# Mutating a minibinder against a helicase RNA-binding domain

The target is a DEAD box helicase DbpA/CsdA RNA-binding domain-containing protein from Spirochaetaceae.

Target sequence: MSNKNQEFSELNESLEPSIKSILESIKSSSDLETLLLYKKLFKKNVPLNLRSYVSAFLLKEYLGKPRRKNTKKAGEKSIFINIGKNRRVYPSDLIQLVSKTAEIEKESIGNIKILDNYSFVNVAGEKADKVVSALDSTEYRGRKLTVNFAKKDI

Starting binder: GLNEDDIPDSPEGLRRSIAEDRRMGRFWDENAAEEDSEDQRRRYRNMAEQFRQRAAAMQRRLDALQ

Predicted starting complex, target first:
Amino acid sequence: MSNKNQEFSELNESLEPSIKSILESIKSSSDLETLLLYKKLFKKNVPLNLRSYVSAFLLKEYLGKPRRKNTKKAGEKSIFINIGKNRRVYPSDLIQLVSKTAEIEKESIGNIKILDNYSFVNVAGEKADKVVSALDSTEYRGRKLTVNFAKKDI
Amino acid sequence: GLNEDDIPDSPEGLRRSIAEDRRMGRFWDENAAEEDSEDQRRRYRNMAEQFRQRAAAMQRRLDALQ
Repeated sequence: MSNKNQEFSELNESLEPSIKSILESIKSSSDLETLLLYKKLFKKNVPLNLRSYVSAFLLKEYLGKPRRKNTKKAGEKSIFINIGKNRRVYPSDLIQLVSKTAEIEKESIGNIKILDNYSFVNVAGEKADKVVSALDSTEYRGRKLTVNFAKKDI
Repeated sequence: GLNEDDIPDSPEGLRRSIAEDRRMGRFWDENAAEEDSEDQRRRYRNMAEQFRQRAAAMQRRLDALQ
């Protein structure tokens, strides 16, 4: 009995922040029509008596903490990009450019520093090669990008 | 390489961009000094040299305006 209660409490503490974030996202949704489409699809494909069980399954499989952790957190690497304030680039612009073009999660993107003609974007170290390969020599806001990783942070 | 269409027209803009490029030259030299791979070290040194060359070109332009 105490083992089951402790397991529930630990799971609740680990999941509560994620659930809260989902609820806030629903309340502030900028794409309500897409959300309503998925709601309709869910109702079409899931019998009424199983909907709470589908929710529980998704919570367990996709929001539960993995038992297995990566043994080491990869260090961040700094990515140099030859565009900056003179082209009216803001941090959100670089987050979108990097995440979309390199097809990486926004959570893999860390601190961003923007200078007049250059920017530095920190990314998870294991993603740095992918980011450089995807962005280097591409055109952005009328500029051919020169992208490279740096061993040191600026 | 480095874009020339971003070179400022004014003395104040030139001074600031020269200082920024010289700082970038030092930054890439520092990266080269800590890099074990000869190929990557050479790439870092090439970047540093490009920044120094652009700073020198902007310095010549600034001198011509004065």

All structures and outcomes here are computed predictions, unverified by experiment.

## 1. Arg16, Glu20 and Phe27

Problem: Would the binder lose its predicted grip with p.Arg16Leu, p.Glu20Asp and p.Phe27Ser?

Solution: Yes, it loosens, with no reliable binding pose. Originally, binder Arg16 pairs with target Asp116, Glu20 rests on target Tyr118, and Phe27 covers target Phe120 and the segment from Ala150 to Ile154. Removing both a charge and a large ring probably costs too much. The starting design remains the current lead.

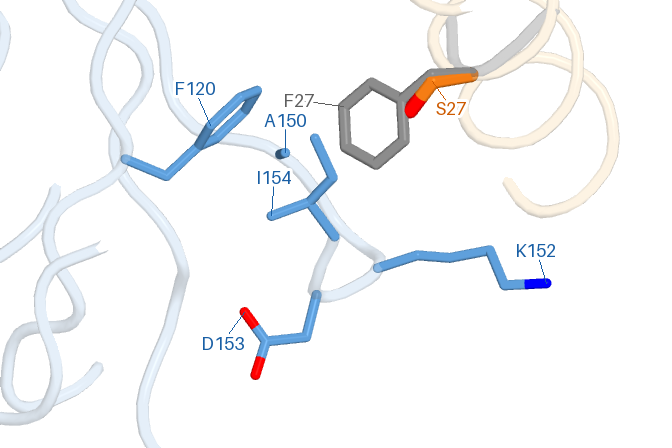
The p.Phe27Ser mutant overlaid on the earlier pose, with the old side chain gray, the new one orange, and target Phe120, Ala150 and Lys152 to Ile154 blue. Dashes in these pictures mark polar contacts in a single prediction; the text goes by what most predictions agree on, which may be fewer bonds.

## 2. Glu20 and Phe27

Problem: Are p.Glu20Phe and p.Phe27Met expected to increase affinity?

Solution: No; a decrease is expected, and the binder's placement is uncertain. Phenylalanine removes a negative charge near target Asp116 but may crowd target Tyr118, while methionine gives up the ring against target Phe120.

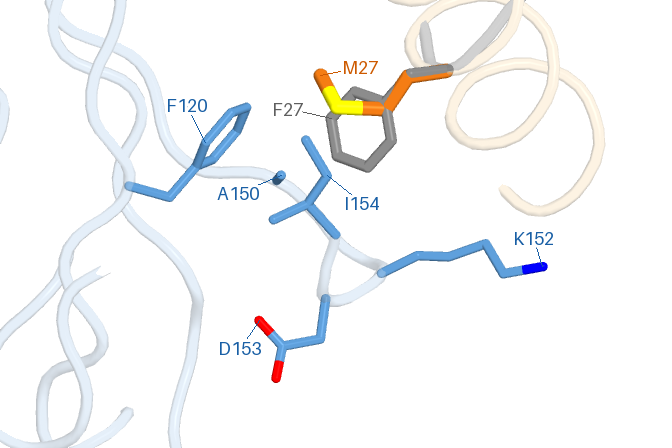
p.Phe27Met overlaid on the earlier pose, beside target Phe120, Ala150 and Ile154.

## 3. Arg16, Asp21 and Tyr44

Problem: True or false: p.Arg16Glu, p.Asp21Leu and p.Tyr44Phe would boost predicted affinity.

Solution: False; it falls, and no convincing complex emerges. Glu16 would face a like charge in target Asp116. Leu21 and Phe44 cannot make their predecessors' hydrogen bonds to target Tyr118 and the Phe149 backbone, respectively. Any of these could contribute.

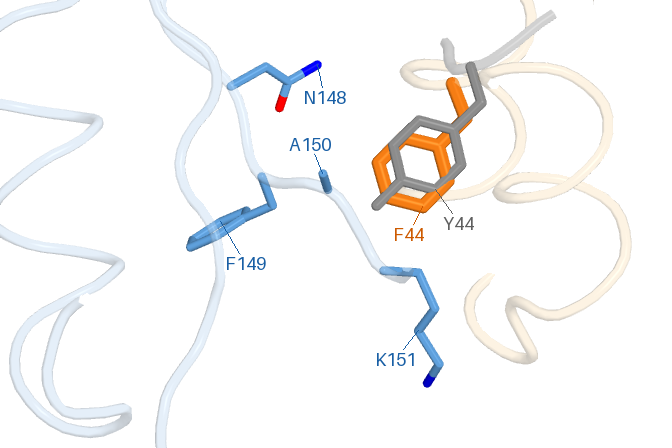
p.Tyr44Phe beside target Asn148 to Lys151.

## 4. Phe27, Glu34, Glu35 and Met47

Problem: Would p.Phe27Met, p.Glu34Gln, p.Glu35Asp and p.Met47Tyr loosen the modelled grip?

Solution: No, it stays about the same, and the current lead stands. Met27 keeps most of the old packing. Gln34 loses a salt bridge to target Lys152, but Asp35 gains one to Lys151. Tyr47 leaves target Phe80 and hydrogen-bonds to Asn148. With Met27 tolerated here, Phe20 becomes the likelier problem in mutant 2.

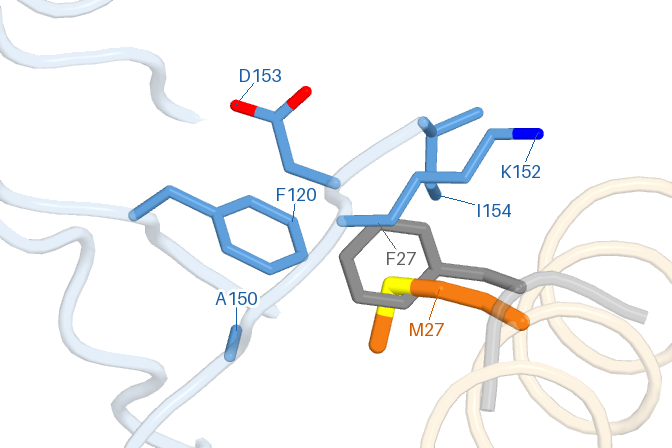
p.Phe27Met beside target Phe120, Ala150 and Lys152 to Ile154.

## 5. Glu20, Glu34, Glu35 and Tyr44

Problem: Should we expect higher affinity from p.Glu20Phe, p.Glu34Trp, p.Glu35Trp and p.Tyr44Trp?

Solution: No; lower affinity is expected, with no dependable pose. Bulky rings replace the acids near target Lys151 and Lys152, and the hydroxyl that bonds to target Phe149 disappears. Crowding and lost polar partners are both plausible causes.

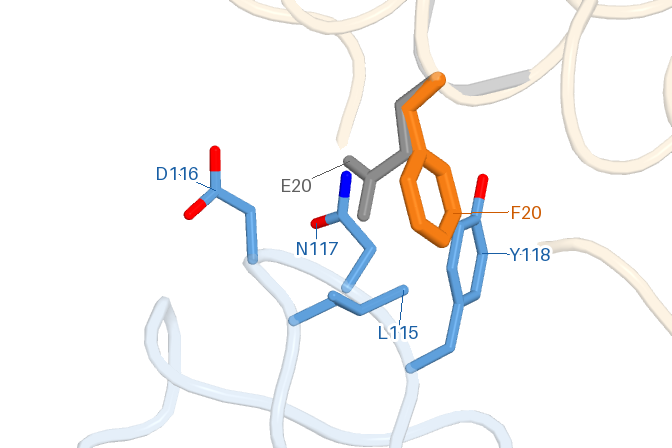
p.Glu20Phe overlaid on the earlier pose, beside target Leu115 to Tyr118.

## 6. Asp5, Asp6, Phe27 and Tyr44

Problem: True or false: p.Asp5Glu, p.Asp6Glu, p.Phe27Glu and p.Tyr44Ile would raise computed affinity.

Solution: False; it drops, and the docking is unresolved. The binder's loop keeps the charges that pair with target Arg87 and Arg143. Suspicion therefore falls more on Glu27, a charge at a largely hydrophobic patch, and Ile44, which has no hydroxyl.

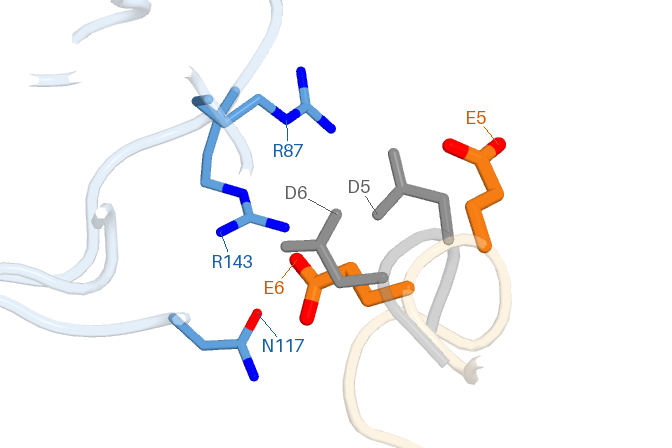
p.Asp5Glu and p.Asp6Glu overlaid on the earlier pose, near target Arg87, Asn117 and Arg143.

## 7. Asp5 and Phe27

Problem: Would a mutant with p.Asp5Met and p.Phe27Tyr lose its predicted grip?

Solution: No, it tightens greatly, making this the current lead. Met5 trades salt bridges for packing against target Asn117 and Arg143, and binder Leu2 now reaches target Phe80. Tyr27 keeps a ring on target Ala150, Lys152 and Ile154 while adding a hydrogen bond to the Lys152 backbone. Either mutation could drive the gain.

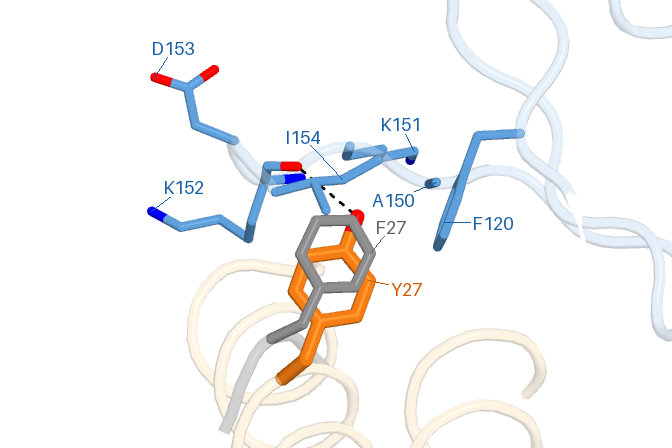
p.Phe27Tyr beside target Phe120 and Ala150 to Ile154.

## 8. Glu4 and Met5

Problem: Are p.Glu4Lys and p.Met5Leu expected to improve affinity?

Solution: No; a decline is expected. Binder residue 4 swaps a hydrogen bond with the target's Lys144 backbone for one from its own backbone to Arg143. Leu5 keeps methionine's partners and adds target Asn82. The contacts explain little, though Lys4 may be unwelcome near positively charged residues.

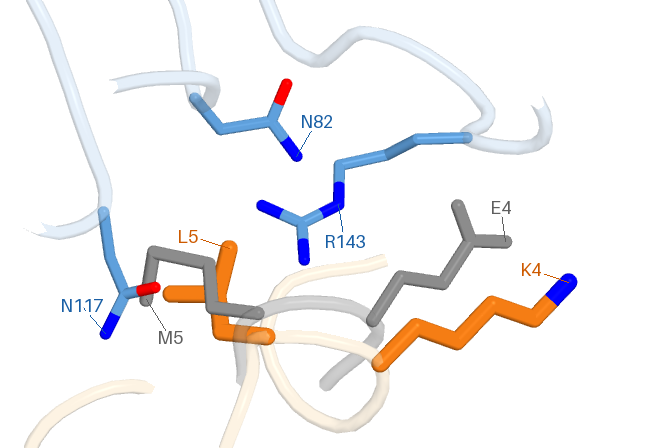
p.Glu4Lys and p.Met5Leu near target Asn82, Asn117 and Arg143, with the old binder overlaid on the new pose.

## 9. Glu35 and Tyr44

Problem: True or false: p.Glu35Ser and p.Tyr44Ile would boost modelled affinity.

Solution: False; it falls sharply. Ser35 loses the current lead's salt bridge to target Lys151. Ile44 only grazes target Asn148 and cannot hydrogen-bond to the Phe149 backbone. These neighboring polar anchors probably matter, though their shares are unknown.

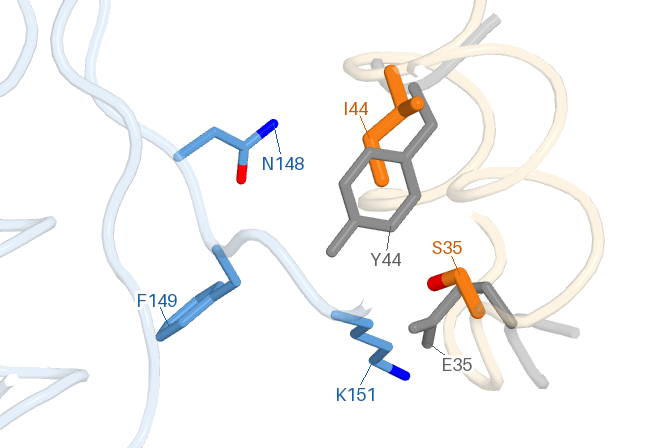
p.Glu35Ser and p.Tyr44Ile beside target Asn148, Phe149 and Lys151.

## 10. Leu2, Glu12 and Phe51

Problem: Would p.Leu2Phe, p.Glu12Ala and p.Phe51Leu weaken the predicted grip?

Solution: No, it strengthens, and this becomes the current lead. Phe2 keeps leucine's contacts with target Phe80, Asn82 and Thr146 and adds Tyr118. Leu51 withdraws from Phe80 but stays on Tyr118, perhaps making room for the new ring. Binder residue 12 has no lasting target contact in either form.

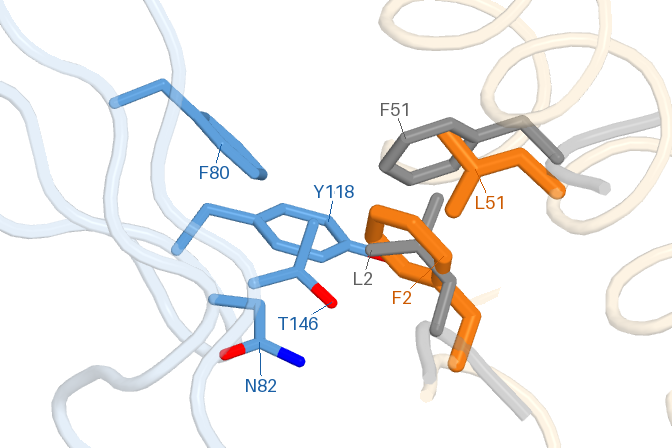
p.Leu2Phe and p.Phe51Leu around target Phe80, Asn82, Tyr118 and Thr146.

## 11. Arg16 and Leu51

Problem: Is an affinity increase expected from p.Arg16Met and p.Leu51Phe?

Solution: No; a decrease is expected. Met16 drops the salt bridge to target Asp116. Phe51 regains target Phe80, but binder Phe2 and Met5 lose Tyr118. This hints that the rings at positions 2 and 51 compete, although the lost charge could also matter.

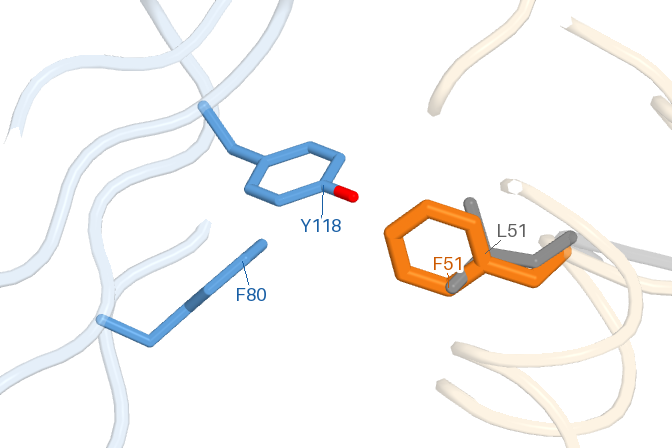
p.Leu51Phe beside target Phe80 and Tyr118.

## 12. Asp6 and Glu30

Problem: True or false: p.Asp6Asn and p.Glu30Lys would lift predicted affinity.

Solution: False; it goes down. Neutral Asn6 gives up salt bridges to target Arg87 and Arg143. Glu30 lies against target Lys152, whereas Lys30 hardly reaches it, possibly because the like charges repel. The two effects cannot be separated here.

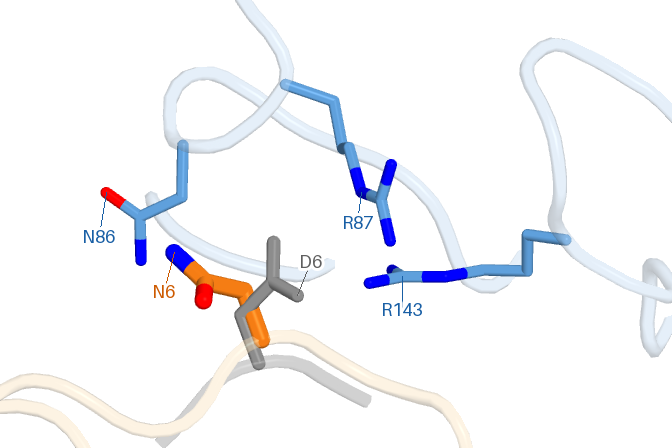
p.Asp6Asn near target Asn86, Arg87 and Arg143.

## 13. Asn3, Asp6, Ser17 and Gln50

Problem: Would p.Asn3Leu, p.Asp6Pro, p.Ser17Asp and p.Gln50Glu cost the binder its computed grip?

Solution: No, the grip tightens, and this mutant becomes the current lead. The contacts do not show why. Pro6 abandons the target's arginine salt bridges, and binder Arg16 loses target Asp116. Asp17 keeps serine's hydrogen bond to target Asn117 but sits near Asp116, a like charge. Positions 3 and 50 stay off the interface.

Proline may stiffen the loop. The lost bridges look dispensable, which shifts suspicion toward Phe51 and Lys30 in the previous two mutants.

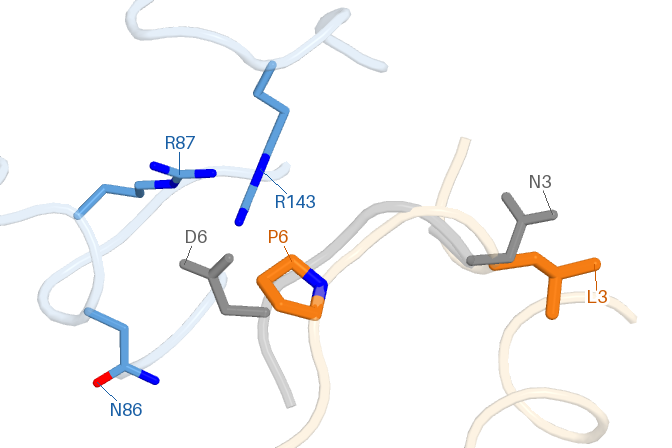
p.Asp6Pro and p.Asn3Leu, with target Asn86, Arg87 and Arg143.

## 14. Glu20, Met24 and Gln40

Problem: Are p.Glu20Ile, p.Met24Phe and p.Gln40Glu expected to increase affinity?

Solution: No; a large decrease is expected. Ile20 stays on target Tyr118 but loses Leu115 and a hydrogen bond to Asn117. Phe24 keeps methionine's aromatic partners and adds Leu115, while Glu40 still bonds to target Asn148. The lost hydrogen bond or a stiffer residue at 24 may be responsible.

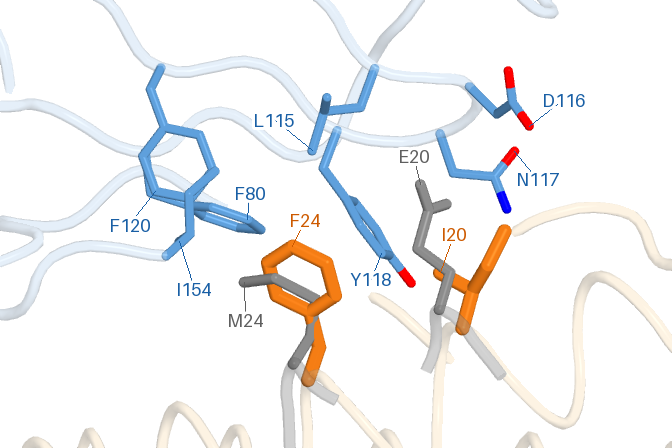
p.Glu20Ile and p.Met24Phe among target Phe80, Leu115 to Tyr118 and Phe120.

## 15. Glu35, Arg43 and Tyr44

Problem: True or false: p.Glu35Gln, p.Arg43Leu and p.Tyr44Phe would improve modelled affinity.

Solution: False; it drops steeply. Gln35 loses the salt bridge to target Lys151. Leu43 loses another to target Asp136, along with a hydrogen bond to the Val147 backbone. Phe44 still touches target Asn148 but cannot bond to Phe149. Similar bulk apparently cannot replace these polar groups.

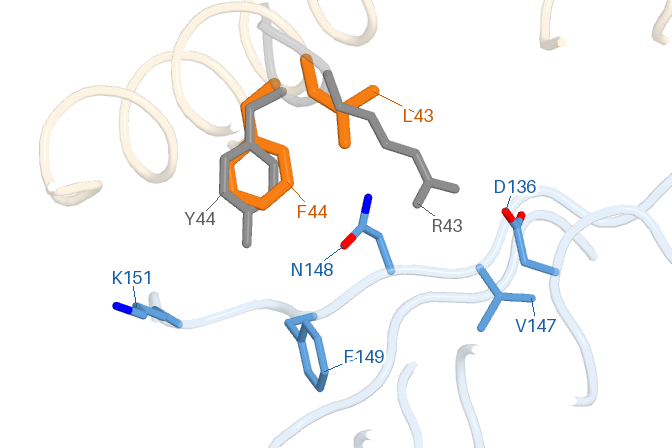
p.Arg43Leu and p.Tyr44Phe near target Asp136, Val147 to Phe149 and Lys151.

## 16. Glu30 and Asn31

Problem: Would the predicted grip slip with p.Glu30Asp and p.Asn31Tyr?

Solution: Yes, considerably. The shorter Asp30 no longer reaches target Lys152. Tyr31 retains hydrogen bonds to the target's Lys151 and Lys152 backbone, but its packing shifts from Lys152 to Ala150 and Lys151. Binder Met24 and Tyr27 also lose target Phe120, suggesting that the bulkier residue nudges the helix.

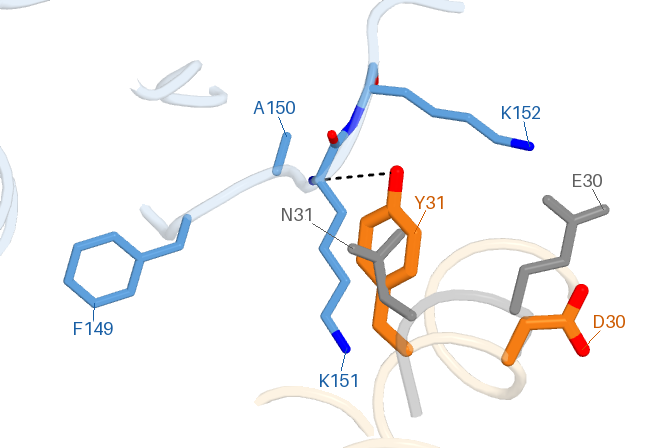
p.Glu30Asp and p.Asn31Tyr beside target Phe149 to Lys152.

## 17. Asp21, Asn31 and Tyr44

Problem: Should p.Asp21Ser, p.Asn31Glu and p.Tyr44Phe be expected to raise affinity?

Solution: No; a large loss is expected. Ser21 loses the hydrogen bond to target Tyr118, and Phe44 the one to the Phe149 backbone. Glu31 keeps asparagine's backbone partners, so the other two mutations are the more obvious suspects.

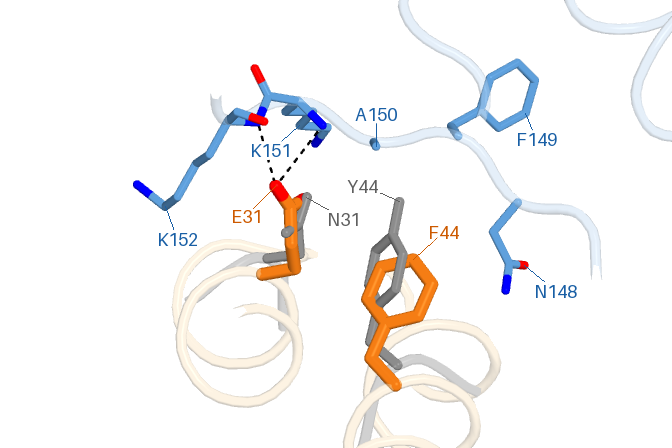
p.Asn31Glu and p.Tyr44Phe beside target Asn148 to Lys152.

## 18. Tyr27 and Asn31

Problem: True or false: p.Tyr27Met and p.Asn31His would boost predicted affinity.

Solution: False; it declines. Met27 still touches target Phe120 and Ile154 but leaves Ala150 and Lys152. His31 keeps the hydrogen bond to the target's Lys151 backbone. Neither bonds to the Lys152 backbone as its predecessor does, which probably explains the decline.

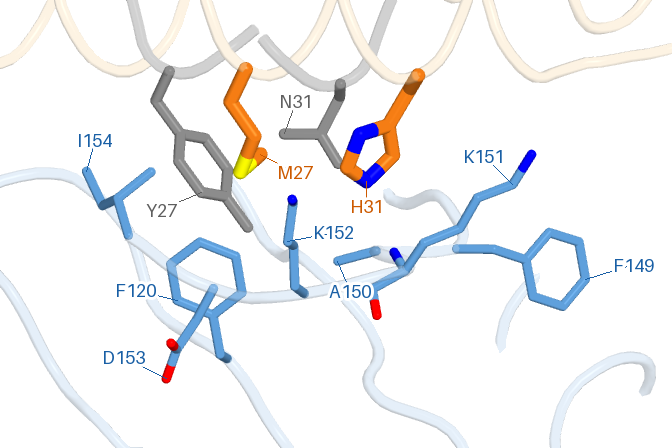
p.Tyr27Met and p.Asn31His beside target Phe120 and Phe149 to Ile154.

## What this target wants

The best design is mutant 13, which also carries the mutations of mutants 7 and 10. It is predicted to bind far better than the start, with a confidently modelled interface.

Final binder: GFLEMPIPDSPAGLRRDIAEDRRMGRYWDENAAEEDSEDQRRRYRNMAEELRQRAAAMQRRLDALQ

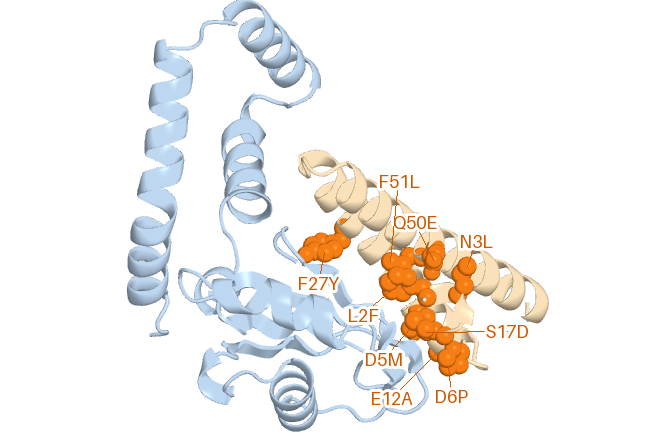
The final complex, with the target pale blue, the binder pale orange and side chains that differ from the start as orange spheres.

Since every mutant combines changes, individual preferences are inferences. The predictions favor hydrophobic cover for target Phe80, Tyr118 and Phe120, shared among binder Phe2, Met5, Met24, Trp28 and Met47. With a ring at position 2, the smaller leucine seems preferable at 51. Binder Asp21 and Glu20 add hydrogen bonds to target Tyr118 and Asn117.

Along the target's Val147 to Lys152 stretch, the predictions favor side chains that hydrogen-bond to backbone: binder Tyr27, Asn31, Arg43 and Tyr44. Arg43 also pairs with target Asp136, while acids at binder positions 30, 34 and 35 complement target Lys151 and Lys152. The salt bridges from binder positions 5, 6 and 16 appear optional.

The predictions argue against hydrophobic residues at binder position 20, larger ones at 31, serine or glutamate at 27, lysine near the target's positive charges, and removing the hydroxyl of Tyr44.